# Reading a minibinder interface, mutation by mutation

Our target is an alpha-isopropylmalate synthase regulatory domain-containing protein from Methylomonas koyamae: MVQRQADAEGGEIGHAQIWRLFKAAYLEANAPLLYLGHRLSDSAGGQRIELDLHWRGVARCLVGAGNGPLDAAVAALAALDYAVTIRSYEERSLGPSHHGGDAQACAFVELAGPDSRTGYGVGIDDNLVTASIKALVSGINRLVG

Our starting design is this 63-residue minibinder: SLDDELRELLEALNIYNKYEKYIKEHGSDDPEDKQQLQVIGIALEAMMKSFLKRYEEELKKQQ

The predicted pose of the binder on its target:
Amino acid sequence: MVQRQADAEGGEIGHAQIWRLFKAAYLEANAPLLYLGHRLSDSAGGQRIELDLHWRGVARCLVGAGNGPLDAAVAALAALDYAVTIRSYEERSLGPSHHGGDAQACAFVELAGPDSRTGYGVGIDDNLVTASIKALVSGINRLVG
Amino acid sequence: SLDDELRELLEALNIYNKYEKYIKEHGSDDPEDKQQLQVIGIALEAMMKSFLKRYEEELKKQQ
């Protein structure tokens, strides 16, 4: 992908263009699933999530519950006609927290789709839960699209 | 499939290497450059772990 972009432009590309390609592939994969926001609440024995999103161009508000926010989000997304499971999940802090700046969380998920296909999603946000949901959305879009 | 995972791993590795080479050759005065490389590196590390786990599972099936 990056190699093809450089060839098409007839020369060496800068690191900003390389970053733009990575963003488009992983961070800004916004179709057919567009994440708009979420709300979390506590429930007995777990958490409940409401997801505001567009699925295949249609506005949806999906509700799920689970032991934590990511489990609840996967449960909510089960209402879509494309079911996934999480095979692995990783998270990292991107900035030094001791400097007091705007530290961001980076979440990575590996998803298994309906036909044994696998896909990876990446999400970045100041809030870890939001980063995790963005990673789910990224991974689903990479599997479907 | 293991082939799909390998393809994505190699793509991520290629992206990481090109970004890192650019920074080494041109330097960086933008703190976002290091953060962006770190994001790509996290993705690469996670894909490597997943690939190795699946590869080990395939070897066990051959026994």

Let's look at the site. The target's helical side presents H15, I18, W19, F22 and Y26. Beside it, strands carry the hydrophobic L94, F108 and Y120 and the charged R87, E90, R92 and E110. The binder lays two helices against this surface. Nothing here has been assayed: the structures and all effects on binding are model predictions.

## I15M+M47I

Putting I15M+M47I into the binder likely makes it poorer than the running best, our starting design. In that design, I15 only grazes the target's I18, while M47 rests against the target's Y26 and Y120. The mutant has no reliable placement. Branched isoleucine may fit those rings poorly, but we cannot separate the two mutations.

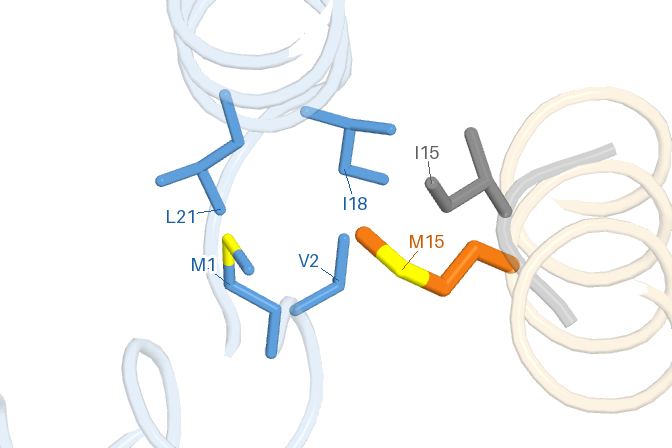
I15M, overlaid on the earlier pose near the target's I18 and L21, with the old side chain gray, the new one orange and target residues blue. Each close-up shows one of several predicted models, with close polar atoms joined by dashes; the discussion ignores those that don't recur across predictions.

## E8I+K49D

Next we evaluate E8I+K49D, and the prediction is looser binding than the running best. E8 lies against the target's Y26 and Y120 and forms a salt bridge with its R142, which isoleucine cannot do. K49D removes a positive charge near the target's R92, which sounds helpful, yet the model cannot place this mutant with confidence.

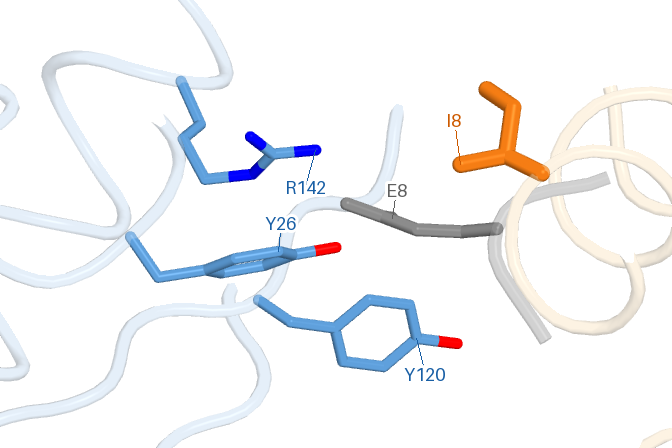
E8I, overlaid on the earlier pose, with the target's Y26, Y120 and R142.

## M47Q

For the M47Q mutant, the computed verdict is an impaired binder. Glutamine has roughly methionine's reach, but brings a polar amide to the target's Y26 and Y120, and the binding mode becomes uncertain. I infer that those rings prefer a nonpolar neighbour.

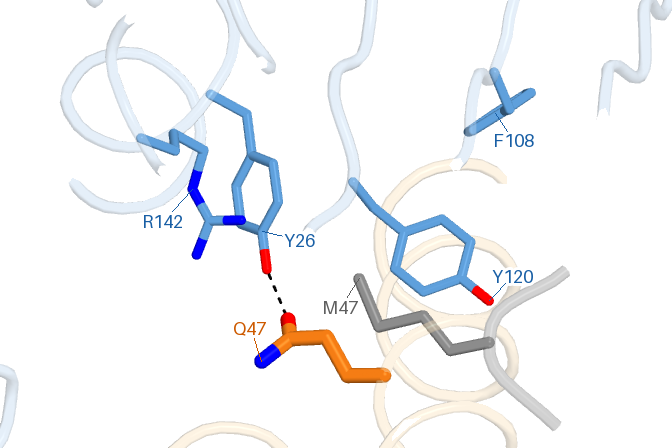
M47Q with the target's Y26, F108, Y120 and R142.

## Q38E+R54E

With Q38E+R54E, the binder is likely on par with the running best. R54 pairs with the target's E110 but sits near its like-charged R87; E54 pairs with R87 instead. Position 38 goes from brushing the target's S93 and L94 to packing on L94. Trading one salt bridge for another may be an even exchange, and we keep the starting design.

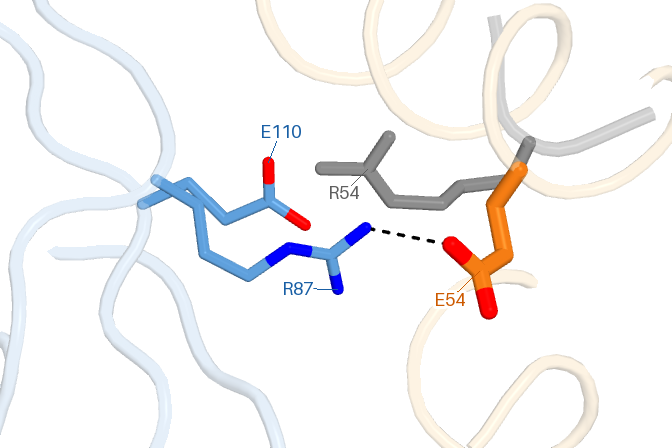
R54E with the target's R87 and E110.

## E8L

Now we evaluate E8L, which is predicted to bind more loosely than the running best. No dependable pose emerges. Leucine could in principle cover the target's Y26 and Y120, but cannot pair with its R142. As with isoleucine, the missing carboxylate is a plausible cause, and this time the mutation stands alone.

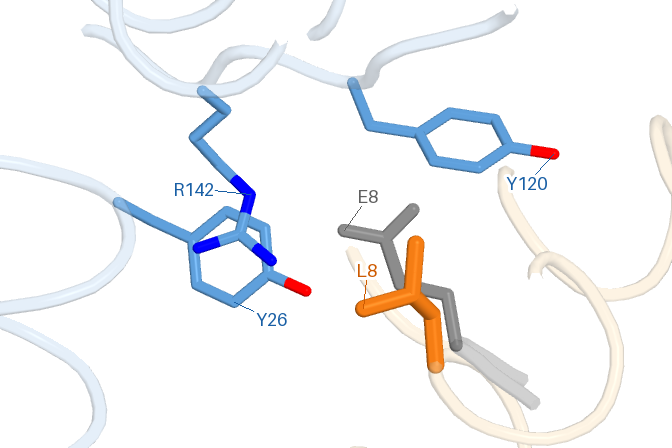
E8L with the target's Y26, Y120 and R142.

## Q38E+M47L

The modelled verdict on Q38E+M47L is impaired binding, with no trustworthy placement. Q38E appeared earlier in a neutral pair, so suspicion leans toward M47L, without proof. Leucine is nonpolar, but may not follow the target's Y26 and Y120 as flexible methionine does.

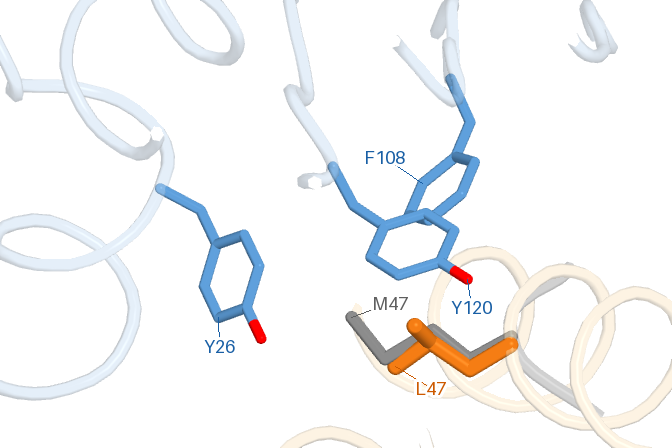
M47L with the target's Y26, F108 and Y120.

## Y19N

Y19N likely gives a poorer binder than the running best. The binder's tyrosine spreads across the target's H15, I18 and W19; with asparagine, the model settles on no convincing arrangement. A short polar side chain presumably cannot cover that patch.

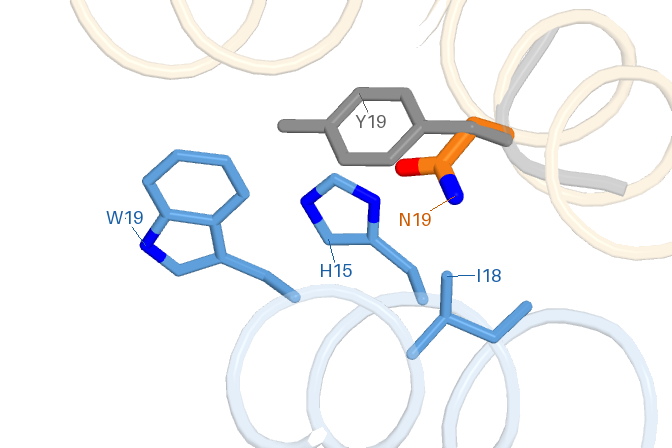
Y19N with the target's H15, I18 and W19.

## I42T+A46I

When we evaluate I42T+A46I, we get a predicted tighter binder than the running best. T42 keeps isoleucine's contact with the target's R92 and adds F108. I46 keeps alanine's contact with F108 and extends to the target's E90.

The pose also shifts: the binder's V39 reaches the target's C106 and R54 hydrogen-bonds to its Y120, while E8 loses its salt bridge and its packing on Y120. Moving bulk along the helix may improve the fit, though neither mutation gets sole credit. We carry both forward.

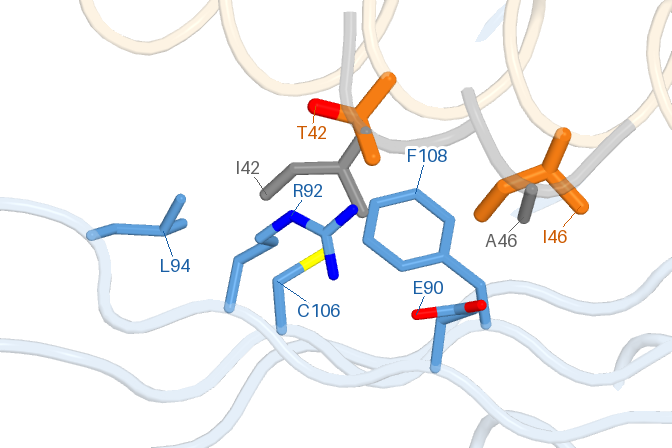
I42T+A46I with the target's E90, R92, L94, C106 and F108.

## Y22N+V39L

For Y22N+V39L, the computed verdict is an impaired binder, whose position is unresolved. In the running best, Y22 has no consistent target contact, whereas V39 nestles among the target's W19, F22, L94 and C106. Leucine may crowd that space, though Y22N could also contribute.

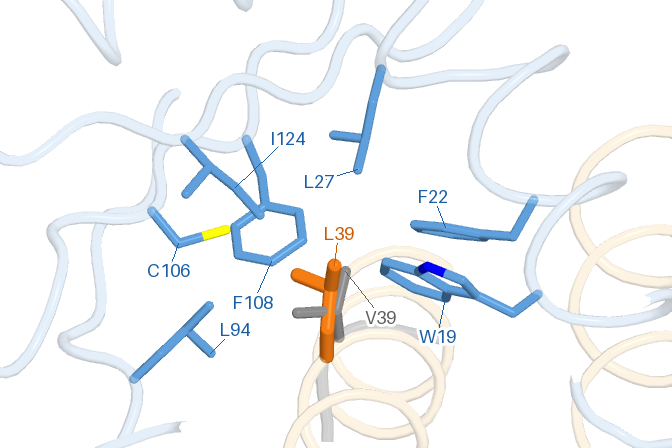
V39L with the target's W19, F22, L94, C106 and F108.

## Q36E

Q36E likely leaves the binder poorer than the running best. Glutamate retains glutamine's packing on the target's W19 and adds a hydrogen bond to it, while the binder's R54 loses its hydrogen bond to the target's Y120. Charge beside the tryptophan may be costly, but the contacts give no clear explanation.

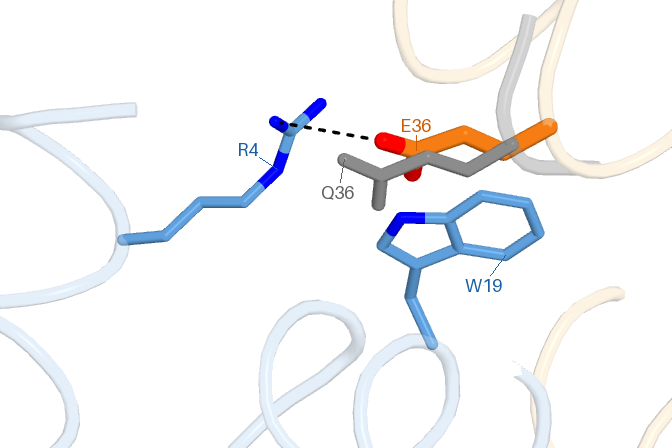
Q36E with the target's R4 and W19.

## P31A+M47Y

We evaluate P31A+M47Y and find looser predicted binding than the running best, with no reliable pose. Alanine replaces a loop proline that touches the target's H98, and a bulky ring replaces methionine against the target's Y26 and Y120. Either a floppier loop or crowding could be responsible.

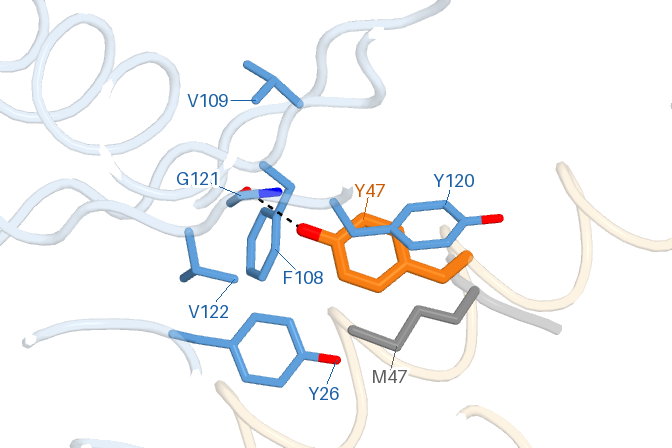
M47Y with the target's Y26, F108, Y120 and V122.

## Q36H

The modelled verdict on Q36H is an improved binder. Histidine keeps the packing on the target's W19 and gains a hydrogen bond to it. Glutamate did the same, so that bond alone cannot explain the gain; perhaps a largely neutral ring suits tryptophan better. Q36H joins the running best.

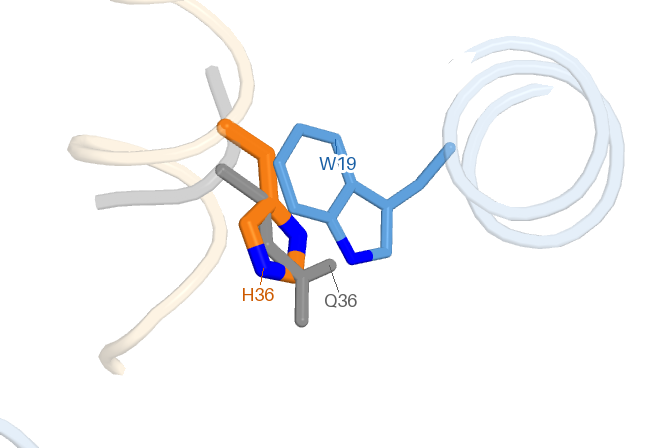
Q36H with the target's W19.

## A43Q+I46V

With A43Q+I46V, the binder is likely far poorer than the running best, and the model cannot place it convincingly. A43 sits against the target's F22 and F108, where glutamine is probably too large and polar. Valine also shortens the side chain that touches the target's E90 and F108, so both mutations are suspect.

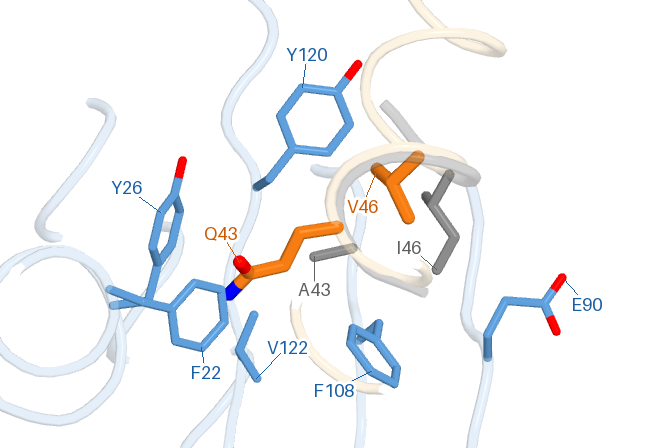
A43Q+I46V, overlaid on the earlier pose, with the target's F22, E90 and F108.

## I40A

Evaluating I40A, we find it is expected to bind more loosely than the running best. Isoleucine spans the target's W19 and F22; alanine touches only F22. The lost hydrophobic cover on tryptophan is the natural explanation.

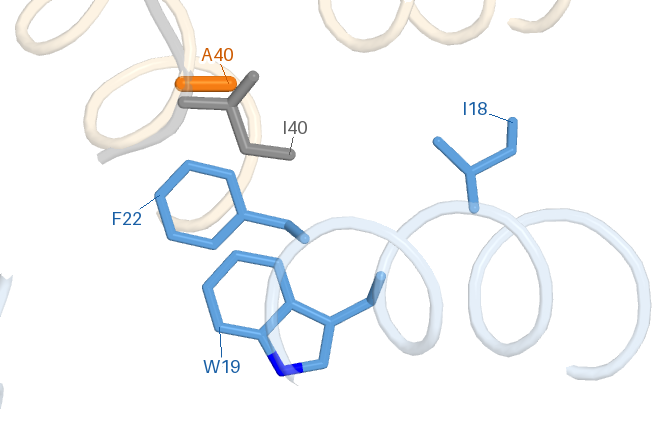
I40A with the target's I18, W19 and F22.

## I15L+S50Y

For I15L+S50Y, the computed verdict is a greatly improved binder. Where I15 touches only the target's I18, leucine also reaches L21 and F22. Y50 gives up serine's hydrogen bonds to the target's E110 and Y120, instead lying over S88 and E90 and hydrogen-bonding to E90.

The binder's K49 also gains a salt bridge with that E90, although V39 leaves the target's C106. Broader coverage of both helix and sheet probably explains the gain, in unknown shares. We carry both mutations forward.

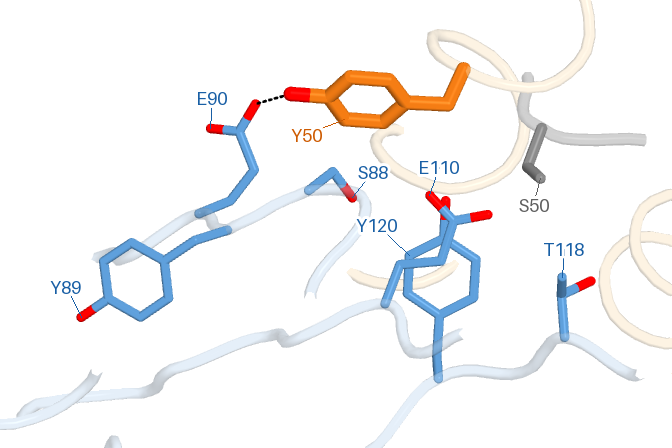
S50Y with the target's S88, E90, E110 and Y120.

## D4H+Y22H

D4H+Y22H likely makes the binder far poorer than the running best. D4 hydrogen-bonds to the backbone of the target's T118, which H4 merely skims. H22 keeps tyrosine's packing on the target's G14 and H15 and adds hydrogen bonds to H15 and the G11 backbone.

Elsewhere, the binder's S1 and E32 lose hydrogen bonds to the target's T118 and H98, respectively, and E8 leaves its G119. These losses may outweigh the new bonds.

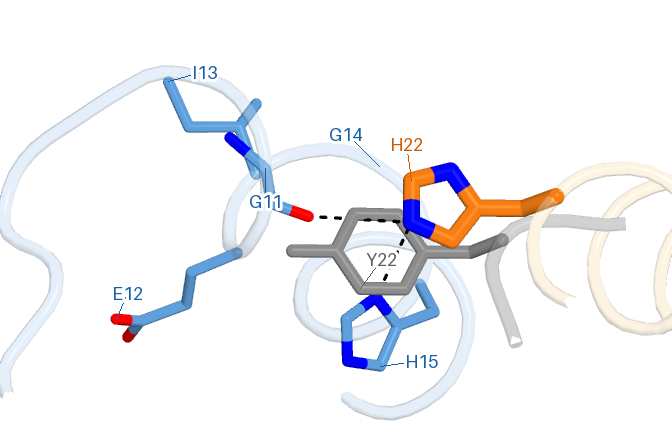
Y22H with the target's G11, E12, G14 and H15.

## The resulting design

The best design overall carries I15L+Q36H+I42T+A46I+S50Y, and is predicted to bind far better than the start, with a confidently modelled interface: SLDDELRELLEALNLYNKYEKYIKEHGSDDPEDKQHLQVIGTALEIMMKYFLKRYEEELKKQQ

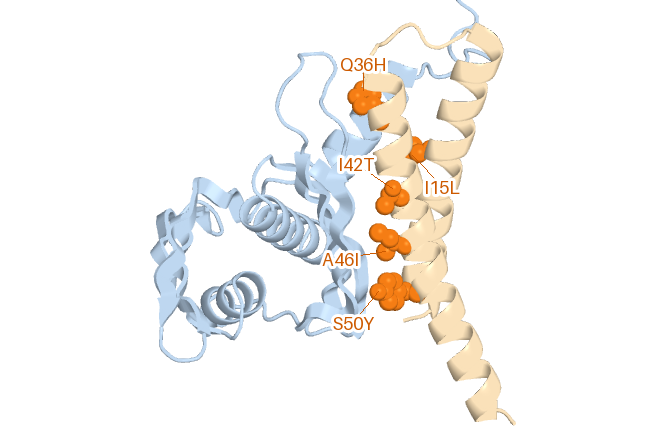
The final complex, with the target pale blue, the binder pale orange and side chains that differ from the start as orange spheres.

## What this target wants

The predictions favor a closely fitted hydrophobic centre. The binder's L15, Y19, V39 and I40 cover the target's helical patch around I18, W19 and F22. Small A43 fits against the target's F22 and F108, with T42 and I46 alongside on F108. Flexible M47 lies against the target's Y26 and Y120, and every mutant replacing it fares worse in the model, though only glutamine is tested alone.

Around that centre, the predictions favor specific polar partners: glutamate at 8 for the target's R142, histidine at 36 for its W19, and lysine at 49 with tyrosine at 50 for its E90. Position 54 seems to tolerate either charge.

They argue against aliphatic side chains at 8, shrinking 19 or 40, and glutamate at 36. More tentatively, from paired mutations, avoid enlarging 39 or 43 or disturbing the contact between the binder's D4 and the target's T118. And judge each new hydrogen bond by what happens to the rest of the interface.